An antibody Fv against a Tsi6 family immunity protein

The starting design is an antibody Fv that sits against a largely helical face of its target, a Tsi6 family immunity protein from Thalassolituus. The heavy chain (HC) makes most of the contacts, with the light chain (LC) alongside. Structures and binding changes alike are computed by a model, and none has been measured.

Target: MSDYNEKYDLLVSSAVAALEELKKFENQGSSYPWVESIKNQIEFIKTHAENRKNPVKELGNGKTFNYGIVSSRNLTSPDEEVLKDKLDDVTENLQNVWDD

Starting design: VH: QVQLQQPGAELVKPGASVKLSCKASGYPINLLTINWVKQRPGQGLEWIGNIYRLDGYIHYNEKFKNKATLTVDTSSSTAYMQLSSLTSDDSAVYYCANLNTFKSYWGQGTLVTVSA VL: DIVMTQAAPSVPVTPGESVSISCRSSKSVVRSNGETRLYWFLQRPGQSPQLLIYRASHRASGVPDRFSGSGSGTAFTLRISRVEAEDVGVYYCLQSVSYPHTFGAGTKLELK

Backbone model:
Amino acid sequence: MSDYNEKYDLLVSSAVAALEELKKFENQGSSYPWVESIKNQIEFIKTHAENRKNPVKELGNGKTFNYGIVSSRNLTSPDEEVLKDKLDDVTENLQNVWDD
Amino acid sequence: QVQLQQPGAELVKPGASVKLSCKASGYPINLLTINWVKQRPGQGLEWIGNIYRLDGYIHYNEKFKNKATLTVDTSSSTAYMQLSSLTSDDSAVYYCANLNTFKSYWGQGTLVTVSA
Amino acid sequence: DIVMTQAAPSVPVTPGESVSISCRSSKSVVRSNGETRLYWFLQRPGQSPQLLIYRASHRASGVPDRFSGSGSGTAFTLRISRVEAEDVGVYYCLQSVSYPHTFGAGTKLELK
């Protein structure tokens, strides 16, 4: 079974979906620093997953993503739950690629 | 392979607090989502919440928001759940688990007995 | 909260029979990416739960092919062909599509 490629495909797909949703927060001519922080982290994840490299390992020892905390502090309205759901998908798929 | 190790039992008095441990091996704990699950004697499984990394990516079942506190200590590779203001309703087995899309890893459970 | 309903609290079975266990959800358990977040667990007496089926229909590693899952959207079935004594225990469905994650109440498989 090609679980290896499926795991990375799911991670890329979830990262793409999150980035598409983030565009709604940028379409008013500027983006807040917290939006840019999440975007940069998700783009890092997407790029490494496309190359079948584990983004957590590529980030380096002692370093961590914090888009979960950033999103929980800034995405507080019901209209923003779609982005939260898509970021949760990225988190789930990050765990699935560790064995690789 | 991920292994989650829990102490077997805790005997505690009503009104006290207890801090349950879940030690991970075979994986860095900061890469795991640790779920906590309650099971009263002879009853079903109830999801309490999960934590990813010690920096607070935490979800609680609203039922347990004022009962349980989840933390992670990366240096000891241990997740914790503190249960506060214990009553007899808190007597149960508490599991920690990593529940991925493709696989799951469960601790053996800690039996908490709240008795006067 | 998504409510997971396992209508049968127990199912008696004779070894060698086939059985089906049902689970229904109050809302779709399919994520926006098309992934069905429905799982089946077996808890044998005195043991921790064990994953049997992920994504509604995929067997976890090491699970015999006599276990199979099916269903879509809100209605799911776990089928066990040729039941063996080691299959005795309580079967739970779980959704992880939304928070809080929720289990069904369980269906106990008992030998006659």

Numbering runs sequentially along each chain. Binder residues carry HC or LC, and all others are the target's. HC Tyr27, HC Pro28 and HC Leu31 gather around Trp98, while HC Thr33 and HC Asn98 hydrogen-bond to Gln95. HC Phe102 lies between the target's N-terminal and C-terminal helices. LC Arg31, LC Arg37 and LC Arg55 form salt bridges with Asp89, Glu92 and Glu6, respectively.

The first mutant has lysine in place of HC Leu31, which rests against Val56 and Trp98, and leucine in place of LC Ser32, which grazes Lys86. Predicted affinity falls, and the model cannot place the complex reliably. A charge probably suits that hydrophobic patch poorly, though either edit could be responsible.

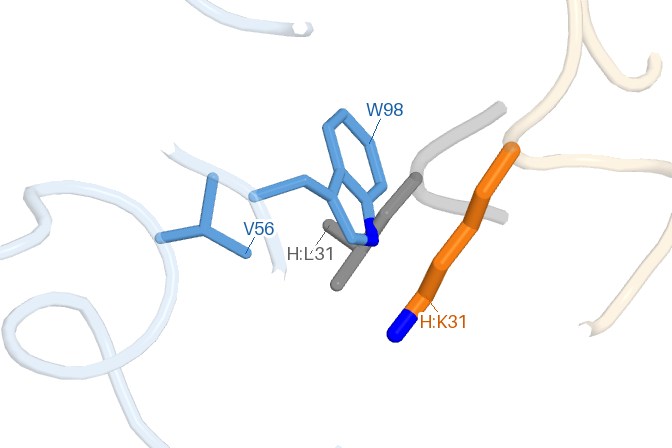
Lysine in place of HC Leu31 near Val56 and Trp98, with the old side chain gray, the new one orange and target residues blue. Each close-up shows one of several predicted models, with close polar atoms joined by dashes; a bond that most other predictions lack is treated as absent in the text.

Back on the starting design, lysine replaces HC Arg53, which has no consistent contact, and tyrosine replaces HC Asn100, which brushes Gln95 and Asn96. The pair is predicted to bind worse. No dependable pose emerges, so the contacts offer no explanation.

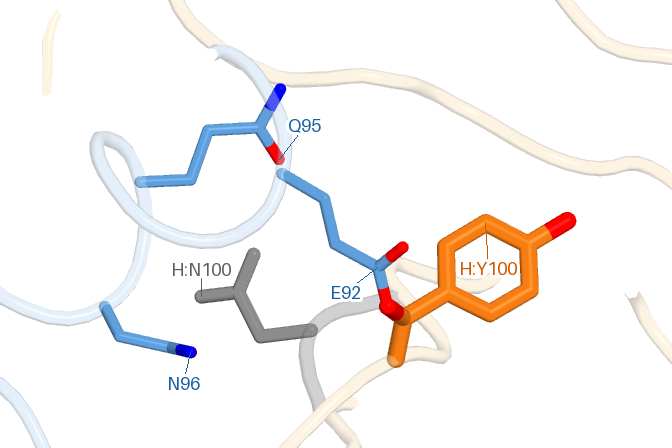
Tyrosine in place of HC Asn100, near Glu92, Gln95 and Asn96.

Next comes lysine in place of HC Phe102, whose ring lies against Glu6, Lys7, Leu10 and Asn96. Computed binding goes down, and the pose is again uncertain. Despite the nearby glutamate, this spot seems to want a broad nonpolar surface to cover Leu10 and its neighbors' carbon chains.

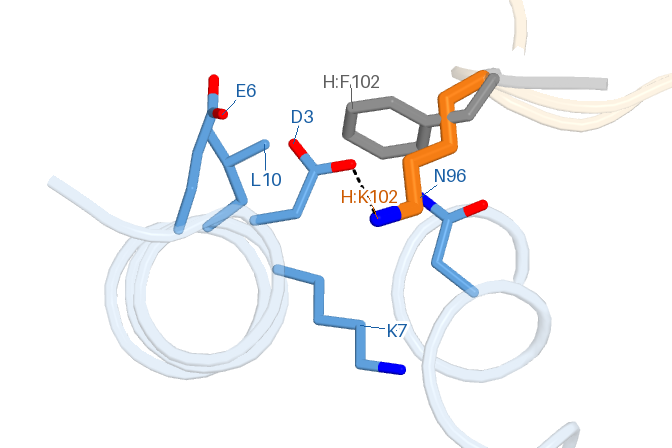
Lysine in place of HC Phe102, with Glu6, Lys7, Leu10 and Asn96.

Histidine in place of HC Thr101 removes a side chain that hydrogen-bonds to Asn96. Predicted affinity is about the same, and the edit is not kept. The histidine bonds to Glu92 instead, while HC Tyr52 gains a bond to Thr91 and HC Tyr105 to Asp99. It looks like an even exchange of polar partners.

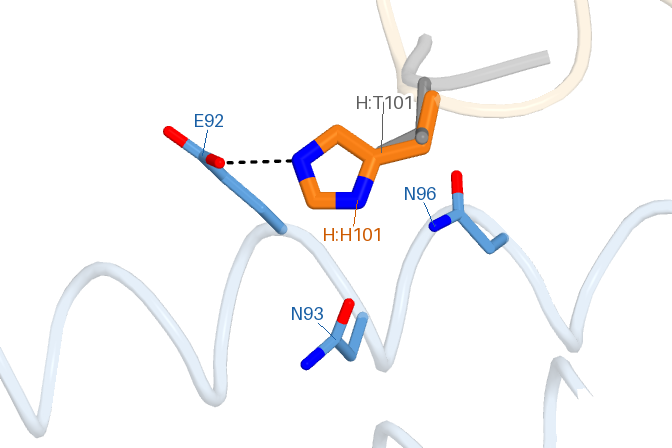
Histidine in place of HC Thr101, beside Glu92, Asn93 and Asn96.

Leucines then replace HC Tyr27, which lies against and hydrogen-bonds to Trp98 and Asp99, and HC Pro28, which also touches Trp98. Computed binding hardly moves, and the starting design stays. HC Leu27 still covers Trp98 while HC Leu28 makes no steady contact, suggesting that nonpolar cover matters more here than the lost bonds.

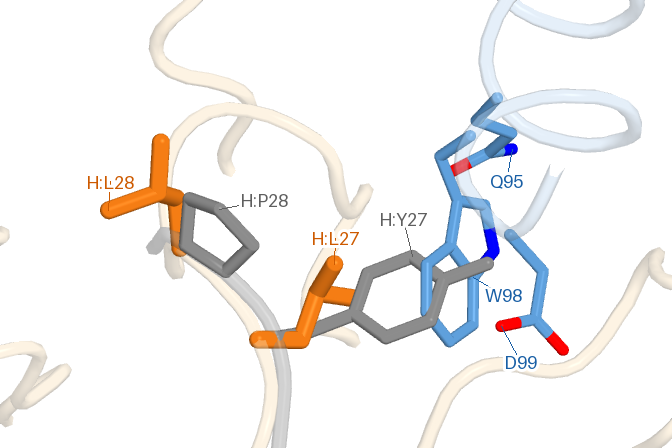
Leucines in place of HC Tyr27 and HC Pro28, near Gln95, Trp98 and Asp99.

Tyrosine in place of HC Leu31 changes the contact with Val56 and Trp98. Predicted affinity rises, making this the best design so far. The ring meets Val56 and Phe65, the tyrosine hydrogen-bonds to the Phe65 backbone, and the HC Thr101 backbone gains a bond to Asn96. Tyrosine probably suits a site where hydrophobic side chains border an available loop backbone.

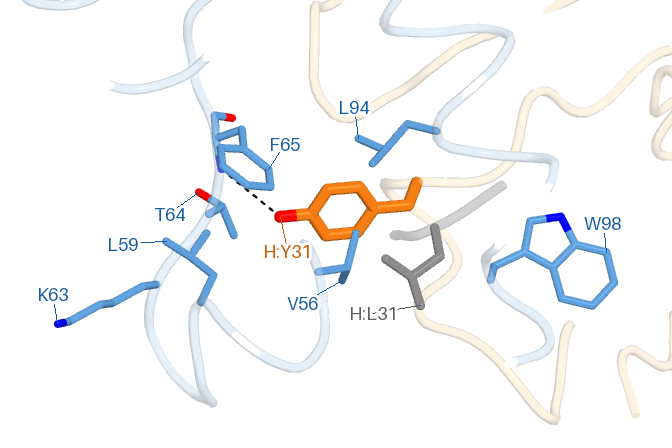
Tyrosine in place of HC Leu31, among Val56, Thr64, Phe65 and Trp98.

On that background, methionine replaces HC Tyr27, next to Trp98, and asparagine replaces HC Phe102, which now spans Asp3, Glu6, Lys7, Leu10 and Asn96. The calculation disfavors this mutant. Methionine still reaches Trp98, but asparagine retains only Asn96, and nearby contacts with Gln95 and Asn96 weaken. Losing the N-terminal helix is the likelier cause, though the edits are not separated.

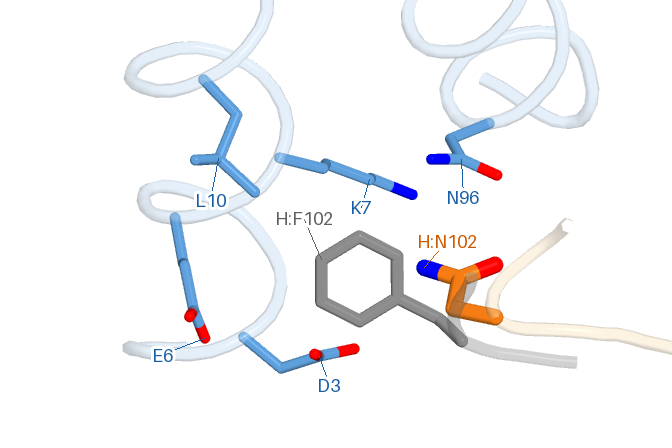
Asparagine in place of HC Phe102, with Asp3, Glu6, Lys7, Leu10 and Asn96.

Arginine in place of HC Leu32, another neighbor of Trp98, is predicted to impair binding. The arginine only skims Gln95, Trp98, Asp99 and Asp100, forming no salt bridge, and HC Asn100 loses touch with Asn96. Some added LC contacts apparently cannot make up for the lost hydrophobic fit.

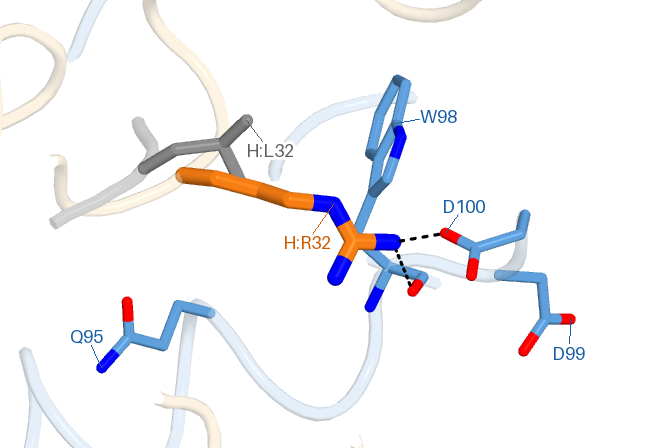
Arginine in place of HC Leu32, near Gln95, Trp98, Asp99 and Asp100.

Another mutant combines phenylalanine in place of HC Tyr27, against Trp98, with glutamate in place of HC Asp55, against Gly68. Predicted affinity falls sharply, with no trustworthy pose. Since leucine was tolerated at HC position 27 earlier, crowding by the longer glutamate is plausible but unproven.

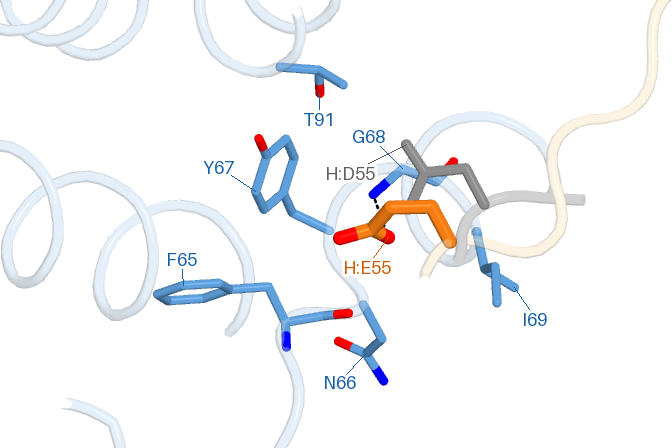
Glutamate in place of HC Asp55, near Tyr67, Gly68, Ile69 and Thr91.

Glycine in place of HC Tyr31 strips away the side chain that engages Val56 and Phe65. This mutant is predicted to bind far worse, and the model settles on no clear arrangement. The ring is probably an anchor, and glycine may also loosen the loop.

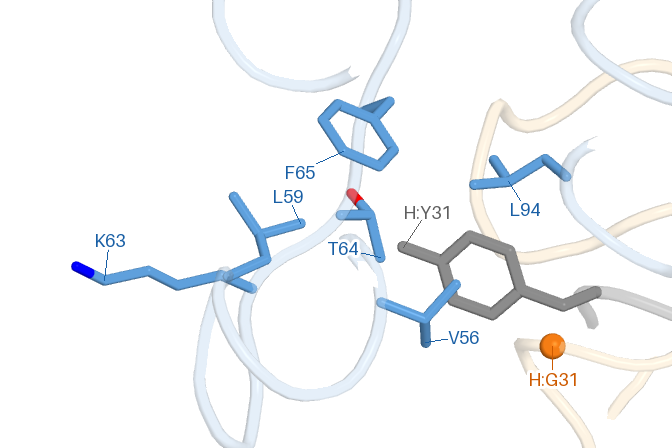
Glycine in place of HC Tyr31, with Val56, Thr64, Phe65 and Leu94.

With tyrosine in place of HC Leu54, which touches Thr64, computed binding goes down. The ring lies against Ile69 instead, and HC Asp55 loses Gly68. The larger side chain seems to disturb how this loop seats.

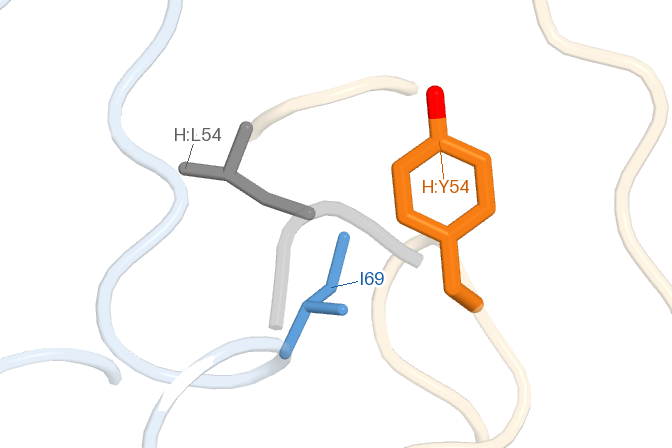
Tyrosine in place of HC Leu54 near Ile69, with the old binder laid onto the new pose.

Valine then replaces HC Arg53, which still has no lasting contact with the target. Predicted affinity rises substantially, and this becomes the best design so far. Valine makes no steady contact either, but HC Leu54 now meets Tyr67 and Gly68, and HC Tyr27 meets Gln95. Meanwhile HC Thr33 gives up its bonds to Gln95, and HC Tyr52 leaves Thr91. The effect appears indirect, perhaps because a small branched residue lets the loops settle differently.

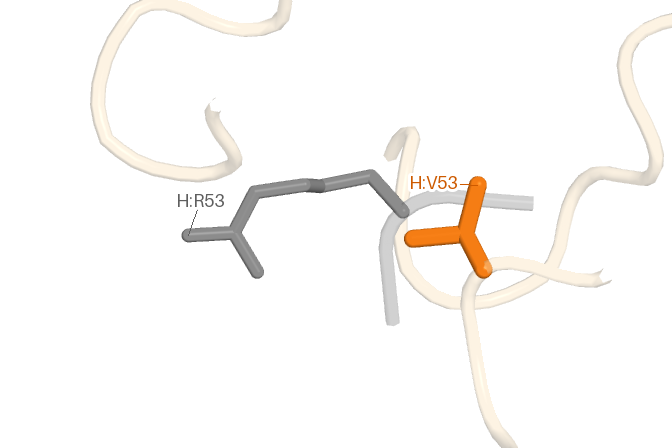
Valine in place of HC Arg53, with no target residue close enough to draw.

In this design HC Asn100 hydrogen-bonds to Gln95 and the Glu92 backbone. Arginine in its place is predicted to bind worse. It forms a salt bridge with Asp99, bonds to the Gln95 backbone and touches Asn96, and HC Thr33 regains Gln95, but the asparagine's original bonds are gone. A short amide probably fits this helix better than a long charged chain.

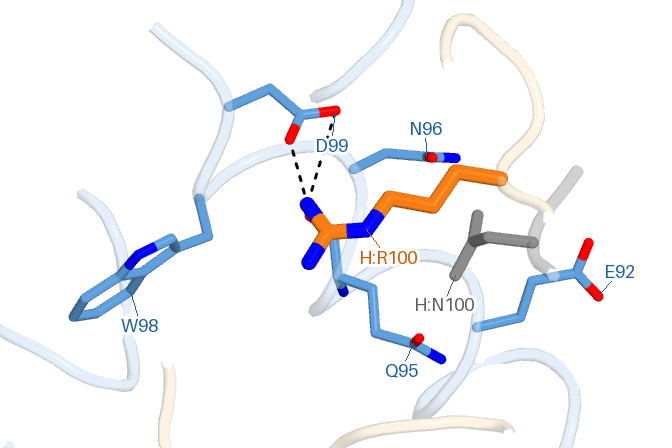
Arginine in place of HC Asn100, with Glu92, Gln95, Asn96 and Asp99.

Arginine in place of HC Leu32 is tried again, now that the leucine rests against Gln95. Computed binding goes down steeply. The arginine makes only glancing contact with Gln95, although the HC Thr33 bonds return. In both settings, it seems to surrender a close nonpolar fit without finding a charge partner.

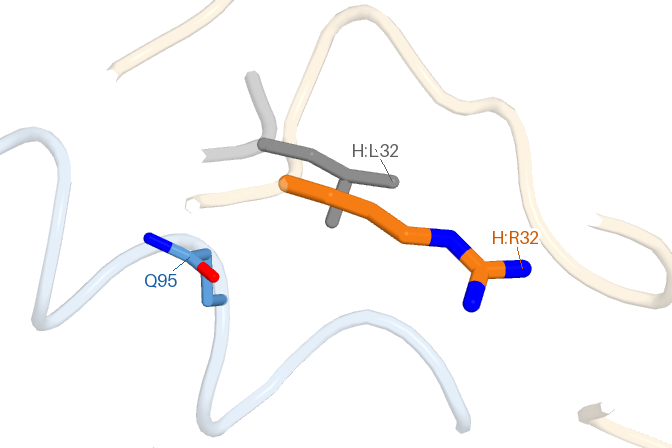
Arginine in place of HC Leu32, beside Gln95.

Leucine replaces HC Tyr52, which lies against Asp88, and serine replaces HC Tyr57, which touches Ser72 and Lys84. The calculation favors the pair, and both edits carry forward. Leucine keeps Asp88, while serine has no regular partner. Less bulk may help the loop seat, but the contacts do not explain the gain or show which edit provides it.

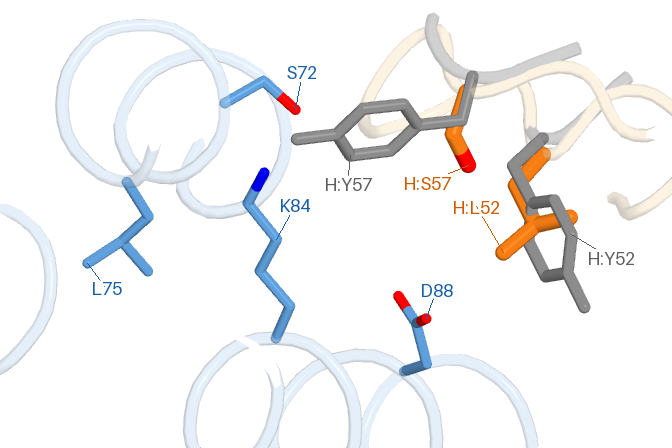
Leucine in place of HC Tyr52 and serine in place of HC Tyr57, near Ser72, Lys84 and Asp88.

HC Tyr27 now covers Gln95 and Trp98 and hydrogen-bonds to the Gln95 backbone. With threonine in its place, predicted affinity falls a long way. Threonine keeps only Trp98 and the pose shifts, breaking bonds from HC Gly26 to Trp98, HC Leu54 to Ile69 and HC Asn100 to Gln95. Leucine was tolerated in the starting design, so threonine may be too small, or the tyrosine may matter more in this pose.

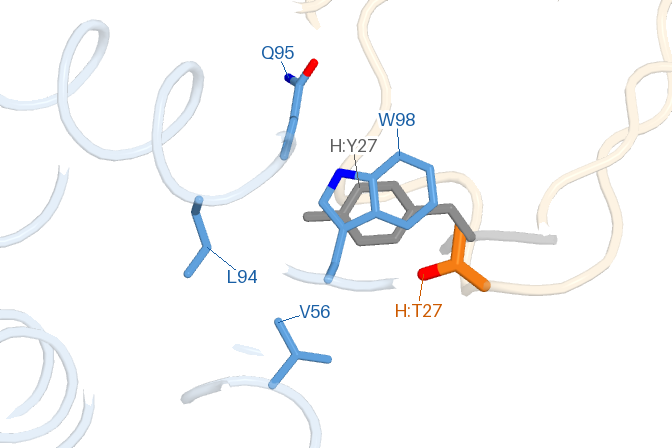
Threonine in place of HC Tyr27, near Val56, Leu94, Gln95 and Trp98.

Serine replaces HC Thr101, now only lightly touching Glu92 and Asn96, and glutamine replaces LC Arg31, which pairs with Asp89. Together they are predicted to impair binding. Serine brushes Asn96 and glutamine merely grazes Asp89, while HC Tyr31 adds Leu94 and HC Phe102 adds Asp3. The lost salt bridge is the likelier cause, though neither edit is tested alone.

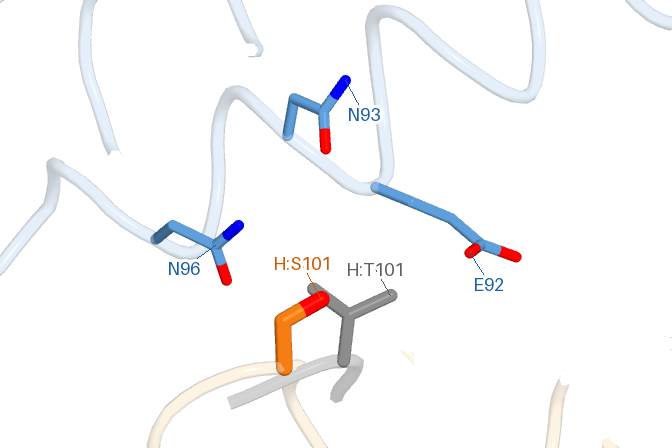
Serine in place of HC Thr101, beside Glu92, Asn93 and Asn96.

The best design overall carries HC Tyr31, HC Leu52, HC Val53 and HC Ser57, with the LC unchanged. It is predicted to bind far better than the start, and its interface is modelled with confidence.

Final design: VH: QVQLQQPGAELVKPGASVKLSCKASGYPINYLTINWVKQRPGQGLEWIGNILVLDGSIHYNEKFKNKATLTVDTSSSTAYMQLSSLTSDDSAVYYCANLNTFKSYWGQGTLVTVSA VL: DIVMTQAAPSVPVTPGESVSISCRSSKSVVRSNGETRLYWFLQRPGQSPQLLIYRASHRASGVPDRFSGSGSGTAFTLRISRVEAEDVGVYYCLQSVSYPHTFGAGTKLELK

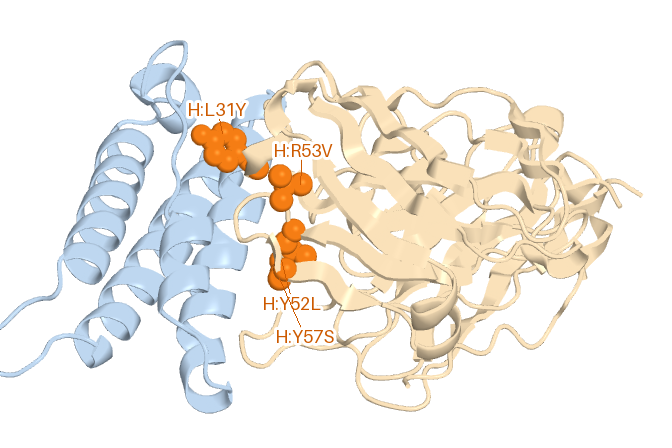
The final complex, with the target pale blue, the binder pale orange and side chains that differ from the start as orange spheres.

On this target, the predictions favor aromatic anchors: HC Tyr31 against Val56 and Phe65, HC Tyr27 over Gln95 and Trp98, and HC Phe102 against Leu10 and its neighbors. They favor leucine at HC positions 32 and 54, and the short amide of HC Asn100 for bonding along the helix around Gln95. In the second HC loop they prefer compact residues, above all valine at position 53, along with the leucine and serine pair at 52 and 57. The LC arginines facing Asp89, Glu92 and Glu6 look worth keeping, though only the first was varied, and never alone. The calculation disfavors shrinking the anchors to glycine or small polar residues, enlarging HC Leu54, and putting long positive side chains at HC positions 32, 100 or 102, even with acidic target residues close by.